Engineer: My target is a DUF2384 domain-containing protein from Hyphomicrobiales: MKTLLNRLSIATGIGDNAPDEPGARVGYRLARMSKAARQRAEALRRIAIEDLGSSERADRWLSERVPFLGHRRPIDMMHTRKGTAAVEHTLFNMRHGIYS

The starting binder is this nanobody: QVQLVETGGGLVQPGGSLRLSCTASGFNSGLSSMTWYRQAPGKQRELVAVINVILNITNYTDSVRGRFTISRDNTKNMVYLQMNSLKPEDTAVYYCNVWHSNSWGQGTQVTVSS

Predicted structure:
């Protein structure tokens, strides 16, 4: 019988060694992406830096759980094309005040 | 270099409809959002609509929701804005863009007047 903790662990992607500190987590994830995924993720990170005002604020946002993204961390989903598009859409809406 | 060409504007009466078209070329960001903005005289350029072409998700500014529809031809690099129930306050130059680009086309004028 699976416990509640096992189900939560599976649902959240727990099981890798990504750092908790935002800048370190972003660097860890980017280094392990394919070249194409990393190029898309870095483009989004530059946009986040512009919108949020600093690399520290951008990396913090990329590393916190975001309710609109199903309580996932943006940086943990940016290794896939659909994950990157979801993060892009969220940043776009934040810039334009569409989802207050 | 990104090139953007907007067409389909014109003069229309209140309650009327127009369909704008946008051809975008020369971009390769890997990002997936295409947008319409508008700028009325003496005002700042404002967002109208966005489509995310990977997720096939759309969104709109509140003033046009339910009246305007953004769409994309999946076989062409074209995006459209169907504008229904037009009001005088919709009068503006309309621009398309990829949201991360600083390149702009000339836009297309929409004038809603009785």
């Amino acid at each position: 019988m699976k416990t509640l903790l096992n189900r939560l662990s599976i649902a959240t992607g727990i099981g890798d060694n990504a750092p908790d500190e935002p800048g370190a987590r972003v660097g860890y994830r980017l280094a392990r992406m394919s070249k194409a995924a990393r190029q898309r993720a870095e483009a989004l990170r530059r946009i986040a830096i512009e919108d949020l005002g600093s690399s520290e604020r951008a990396d913090r946002w990329l590393s916190e759980r975001v309710p609109f993204l199903g309580h996932r961390r943006p940086i943990d989903m940016m290794h896939t094309r659909k994950g990157t598009a979801a993060v892009e859409h969220t940043l776009f809406n934040m810039r334009h005040g569409i989802y207050s | 270099q990104v090139q953007l060409v907007e067409t389909g504007g014109g003069l229309v009466q209140p309650g009327g409809s127009l369909r704008l078209s946008c051809t975008a070329s020369g971009f390769n960001s890997g990002l997936s959002s295409m947008t319409w903005y508008r700028q009325a005289p003496g005002k700042q350029r404002e967002l109208v609509a966005v489509i995310n072409v990977i997720l096939n998700i759309t969104n709109y500014t509140d003033s046009v929701r339910g009246r305007f529809t953004i769409s994309r031809d999946n076989t062409k690099n074209m995006v459209y804005l169907q504008m229904n129930s037009l009001k005088p306050e919709d009068t503006a130059v309309y621009y398309c863009n990829v949201w991360h680009s600083n390149s702009w086309g000339q836009g297309t004028q929409v004038t809603v007047s009785s």

How does it sit, numbering each chain sequentially?

Analyst: It lies against target helices. Binder Ser32, Ser33 and Trp99 hydrogen-bond to target Glu88, while binder Thr35, Leu47 and Val50 gather around target Phe92. CDR2 covers target Ala85, and framework Tyr37 hydrogen-bonds to target His96. All structures and binding changes here are computed, not measured.

Engineer: In CDR3, Trp99 touches target Ile47, Glu88 and Phe92. I need a binder at least as good as the start. Does phenylalanine in place of Trp99 clear that bar?

Analyst: Yes, it is predicted to surpass it. Phe99 has no steady contact, but binder His100 now hydrogen-bonds to target Glu88, so the smaller ring may let the loop resettle. This mutant becomes the template, the best design so far.

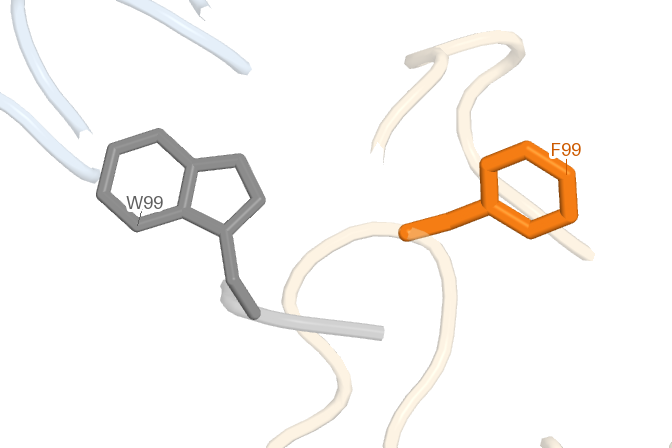
Phenylalanine (orange) in place of Trp99 (gray), with the old binder overlaid on the new pose and no target residues (otherwise blue) near enough to draw. Only one of the repeated predictions is pictured each time, with dashes for its possible hydrogen bonds; the text counts only contacts that most of the models share.

Engineer: CDR2's Val53 has no steady target contact. Would threonine in its place bind better or worse?

Analyst: Worse, in the prediction. Thr53 makes none either, but other contacts shift, and binder Asn52 and His100 lose their hydrogen bonds to the target. The effect is probably indirect.

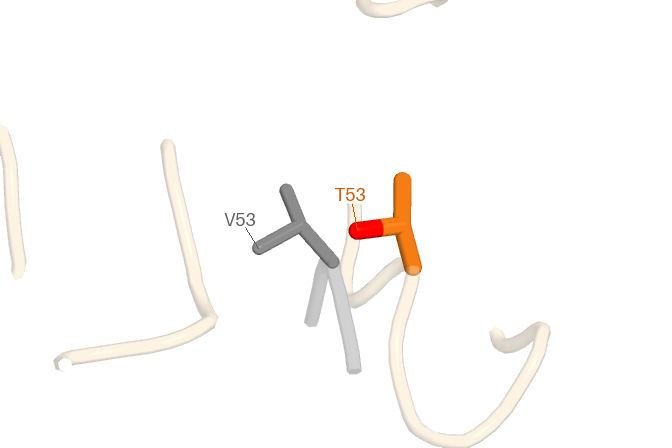
Threonine in place of Val53, with no target residue near enough to draw.

Engineer: Binder Ile54 rests against target Arg81, Lys82 and Ala85. Is valine in its place going to bind worse?

Analyst: No, better, as modelled, and it joins the template. Valine touches the same residues, so the contacts leave the gain unexplained.

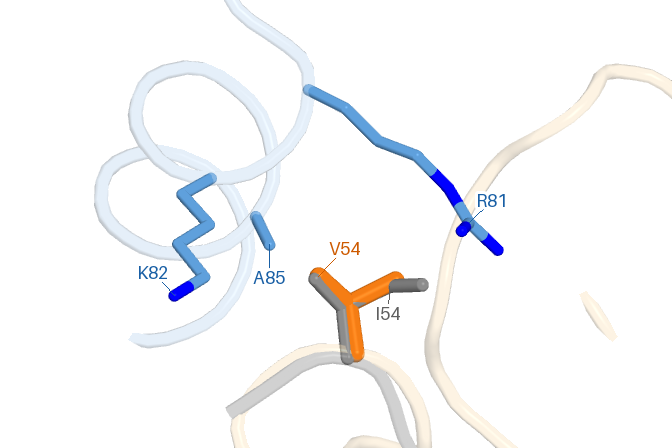
Valine in place of Ile54, beside target Arg81, Lys82 and Ala85.

Engineer: CDR1's Ser32 hydrogen-bonds to target Glu88, and CDR3's Asn102 grazes target Glu50. Weaker or stronger: lysine in place of Ser32 with aspartate in place of Asn102?

Analyst: Far weaker, by prediction, with no reliable placement on the target. Lysine may disrupt the serine's bonding, or aspartate may repel Glu50; their effects cannot be separated.

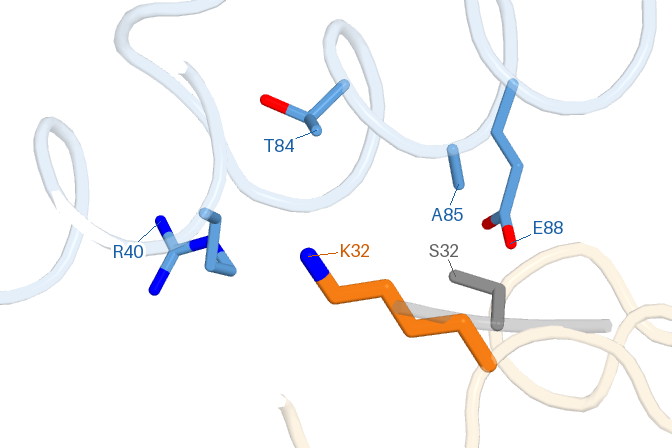
Lysine in place of Ser32, with target Arg40, Thr84, Ala85 and Glu88.

Engineer: In CDR1, Phe27 has no lasting contact and Ser29 brushes target Arg40 and Ala43. Does glutamine in place of each weaken binding?

Analyst: No, predicted binding looks unaffected. Gln29 settles against target Ala43, apparently adding little at this edge. The template stays.

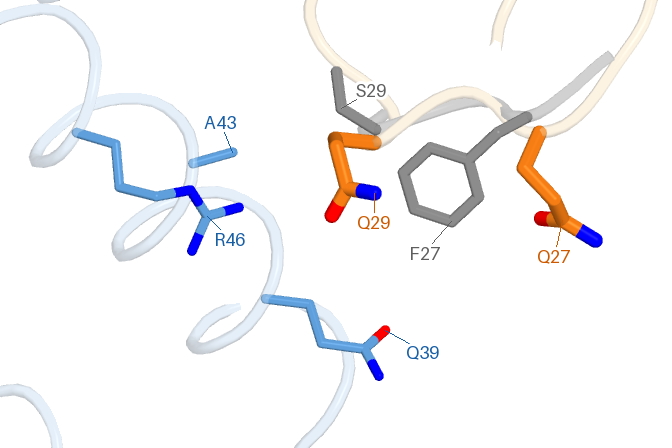
Glutamines in place of Phe27 and Ser29, near target Gln39, Ala43 and Arg46.

Engineer: Binder Gly30 just reaches target Arg40. Does aspartate in its place at least match the template?

Analyst: No, it is predicted to fall far short. Asp30 gains a salt bridge to target Arg81, but binder Leu31 and Leu55 lose contact with target Glu88 and Ala86, respectively. Glycine's backbone freedom may matter more than the charge pair.

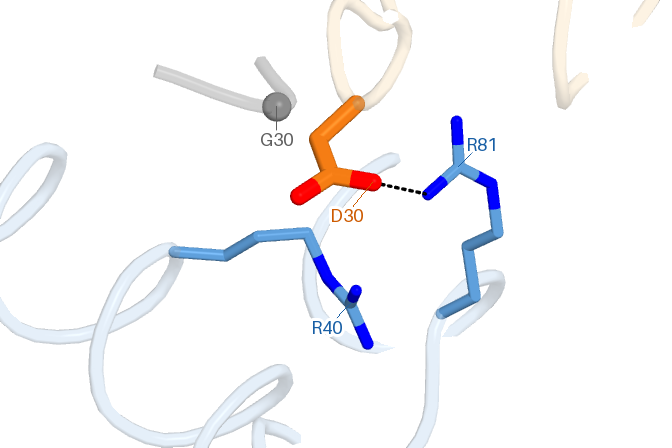
Aspartate in place of Gly30, with target Arg40 and Arg81.

Engineer: Binder Ser33 bonds to target Glu88 through backbone and side chain. Would aspartate in its place bind better or worse?

Analyst: Neither; the prediction is about the same, so serine stays. Asp33 keeps the backbone bond, hydrogen-bonds to target His89 and touches target Phe92, perhaps offsetting repulsion from Glu88.

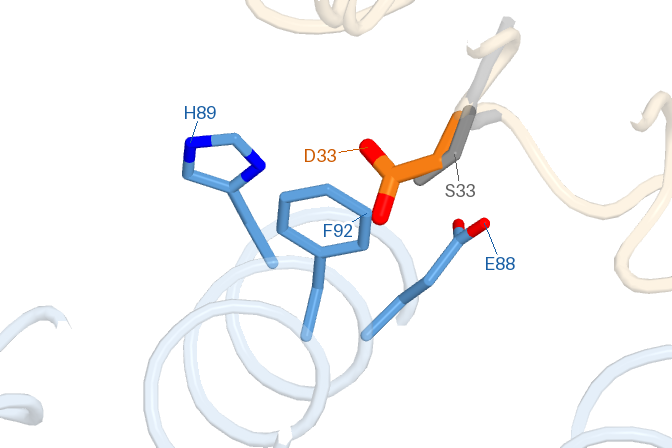
Aspartate in place of Ser33, with target Glu88, His89 and Phe92.

Engineer: CDR2's Leu55 covers target Ala85 and Ala86. Is aspartate in its place going to bind worse?

Analyst: Yes, far worse, as computed. Asp55 only skims target His89, and binder Asn52 loses its bond to target Ala85. A carboxylate probably suits this nonpolar patch poorly.

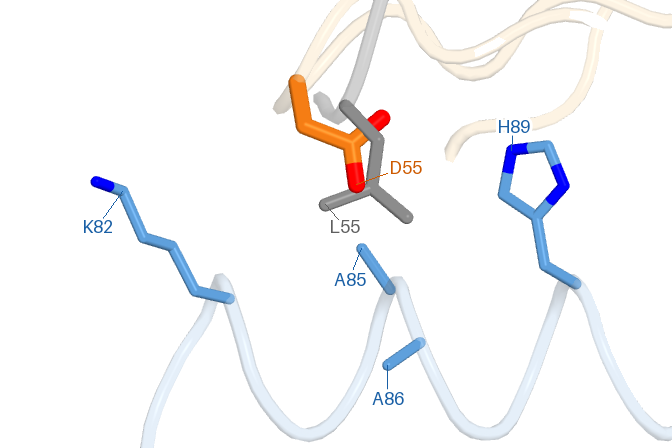
Aspartate in place of Leu55, near target Lys82, Ala85, Ala86 and His89.

Engineer: Binder Ser33 holds target Glu88, and CDR2's Val50 meets target Phe92. Weaker or stronger: lysine in place of Ser33 with isoleucine in place of Val50?

Analyst: Much weaker, in the prediction, and no dependable bound arrangement emerges. Either larger side chain could crowd the centre of the interface.

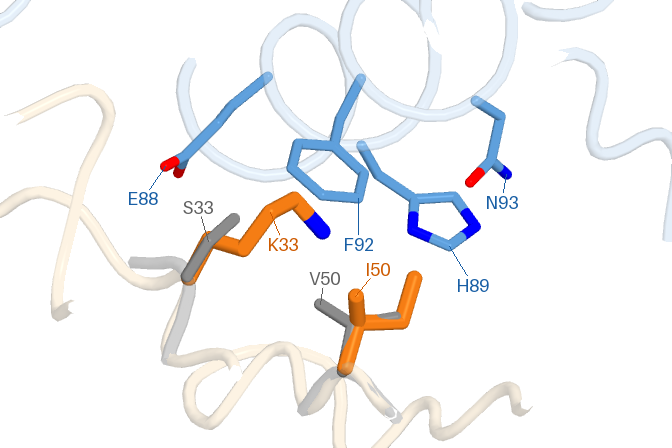
Lysine in place of Ser33 and isoleucine in place of Val50, with target Glu88, His89, Phe92 and Asn93.

Engineer: CDR1's Leu31 nestles against target Ala43, Leu44 and Glu88. Does valine in its place weaken binding?

Analyst: Yes, it is expected to. Val31 only grazes target Arg81 and Glu88, and seems too short to reach the hydrophobic pair.

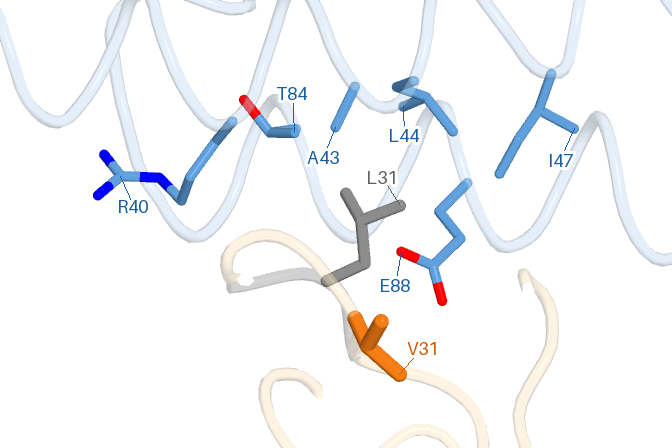
Valine in place of Leu31, with target residues including Ala43, Leu44 and Glu88.

Engineer: Binder Ser29 brushes target Arg40 and Ala43, while binder Thr35 touches target Phe92. Does threonine in place of Ser29 with aspartate in place of Thr35 meet the template's standard?

Analyst: No, predicted binding falls short. Thr29 contacts Ala43 and Asp35 still meets Phe92, but binder Ser33 loses its side-chain bond to target Glu88. Charge against an aromatic ring may be the cost, though neither mutation is isolated.

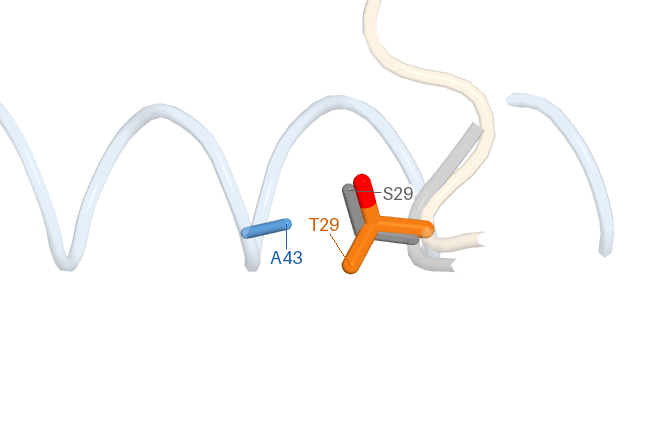
Threonine in place of Ser29, beside target Ala43.

Engineer: CDR2's Asn52 hydrogen-bonds to the backbone of target Ala85. Would leucine in its place bind better or worse?

Analyst: Far worse, as modelled, with no trustworthy pose. Leucine is similar in size but its side chain cannot hydrogen-bond, suggesting that the amide anchors the loop.

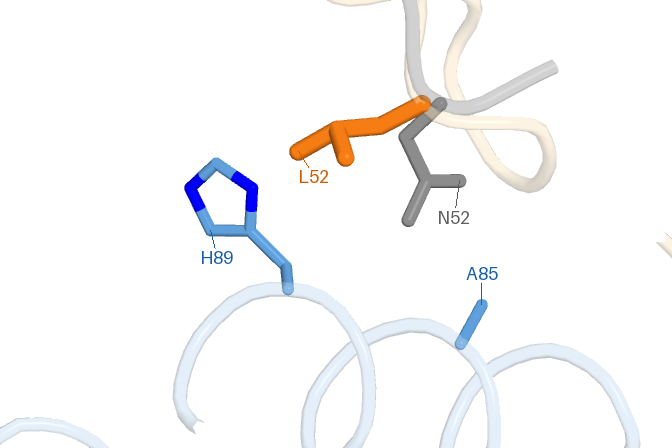
Leucine in place of Asn52, overlaid on the earlier pose, with target Ala85 and His89.

Engineer: Binder Ser33 and His100 both bond to target Glu88, and the histidine also touches target Ile47 and Phe92. Is methionine in place of Ser33 with glycine in place of His100 going to bind worse?

Analyst: No, better, by prediction, and both enter the template. Met33 keeps the backbone bond and lies across target Glu88, His89 and Phe92, while Gly100 scarcely reaches Ile47. Binder Asn52 gains a bond to target His89. Methionine's packing may help, as may the room glycine leaves; neither can take sole credit.

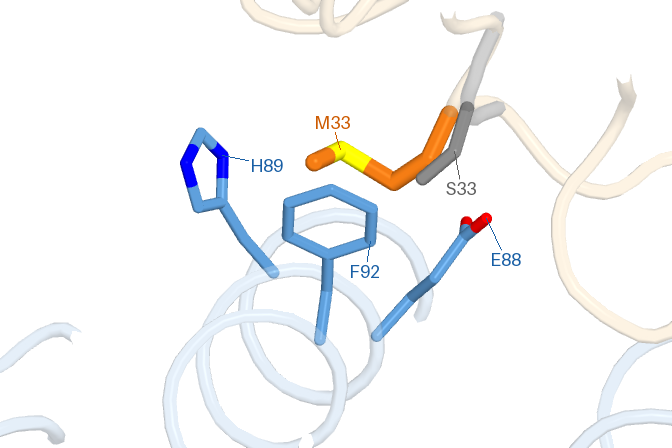
Methionine in place of Ser33, with target Glu88, His89 and Phe92.

Engineer: Binder Asn102 lightly touches target Glu50. Does serine in its place weaken binding?

Analyst: No, computed binding looks unchanged. Ser102 has no persistent contact, so that touch seems dispensable. The template keeps asparagine.

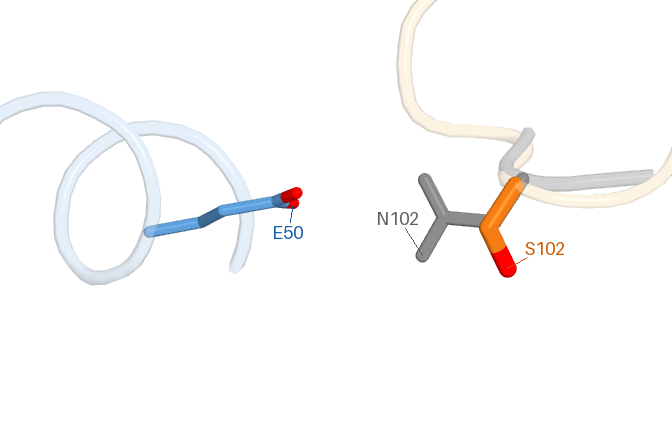
Serine in place of Asn102, near target Glu50.

Engineer: Binder Ser32 grips target Glu88 by backbone and hydroxyl. Is tyrosine in its place at least as good?

Analyst: No, it is predicted to fall short. Tyr32 hydrogen-bonds to target Arg40 and touches target Arg81, Thr84 and Ala85, but keeps only the backbone bond to Glu88. The extra contacts apparently cannot replace serine's well-placed hydroxyl.

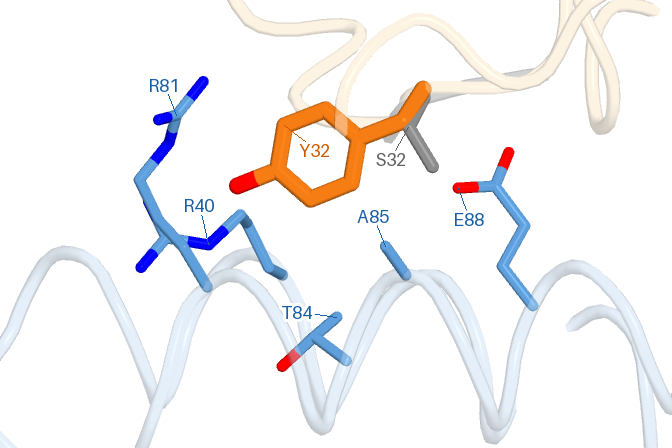
Tyrosine in place of Ser32, with target Arg40, Arg81, Thr84, Ala85 and Glu88.

Engineer: CDR2's Ile57 leans on target His89. Would alanine in its place bind better or worse?

Analyst: Neither; it is modelled as about equal. Ala57 hardly reaches His89, suggesting that this packing contributes little. Isoleucine stays.

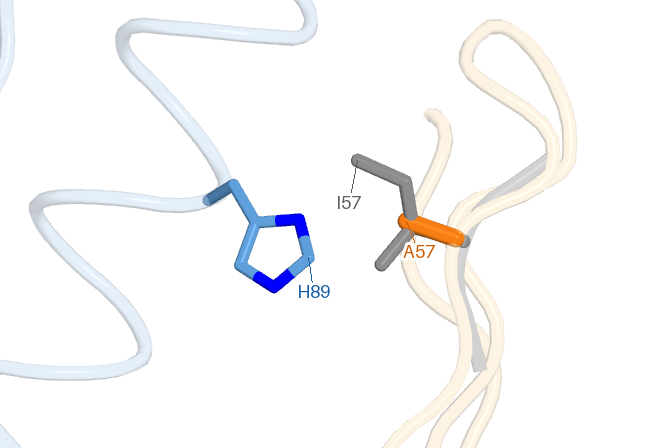
Alanine in place of Ile57, beside target His89.

Engineer: Binder Met33 spans target Glu88, His89 and Phe92, and binder Gly100 skims target Ile47. Weaker or stronger: phenylalanine in place of Met33 with methionine in place of Gly100?

Analyst: Far weaker, as predicted. Phe33 keeps the same contacts, and Met100 meets target Ile47, Leu91, Phe92 and Arg95. However, binder Phe99 leaves target Ile47 and Glu88, and binder Asn52 loses its bond to target His89. Bulk at either position may displace useful neighbours.

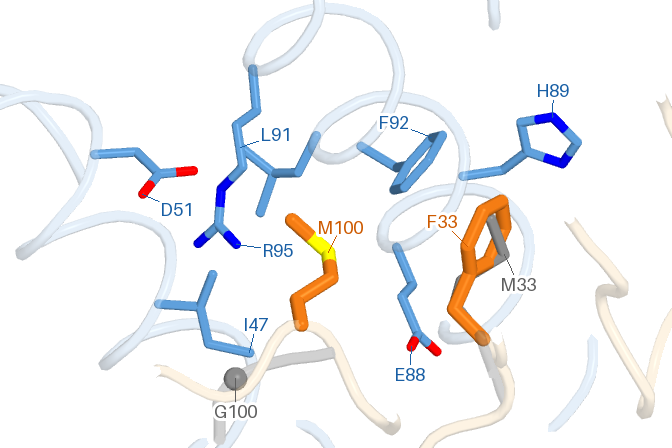
Phenylalanine in place of Met33 and methionine in place of Gly100, with target residues including Ile47, Glu88, Phe92 and Arg95.

Engineer: Which design is best overall?

Analyst: The one carrying Met33, Val54, Phe99 and Gly100: QVQLVETGGGLVQPGGSLRLSCTASGFNSGLSMMTWYRQAPGKQRELVAVINVVLNITNYTDSVRGRFTISRDNTKNMVYLQMNSLKPEDTAVYYCNVFGSNSWGQGTQVTVSS

It is predicted to bind far better than the start, with a confidently modelled interface where Phe99 now contacts target Ile47, Glu88, Leu91, Phe92 and Arg95.

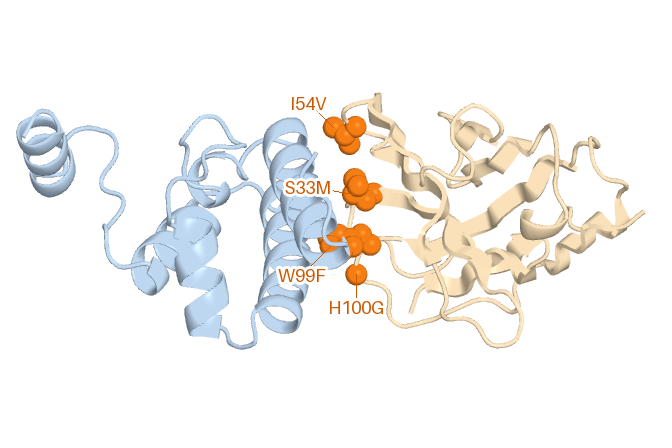
The final complex, with the target pale blue, the binder pale orange and side chains differing from the start as orange spheres.

Engineer: What does this target want from a binder?

Analyst: The predictions favor precise hydrogen bonds surrounded by nonpolar packing. Binder Ser32 and the backbone at 33 hold target Glu88, while binder Asn52 holds target Ala85 and His89. Around them, the favored binder has leucines at 31 and 55, valines at 53 and 54, phenylalanine at 99, and Met33 paired with Gly100. It keeps uncharged side chains against target Phe92, while binder positions 27, 29, 57 and 102 look more tolerant.

They disfavor aspartate at binder positions 30 and 55, shortening Leu31, replacing Ser32 or Asn52, and enlarging Met33 and Gly100 together. New contacts are not expected to help when they cost the binder its central bonds or packing.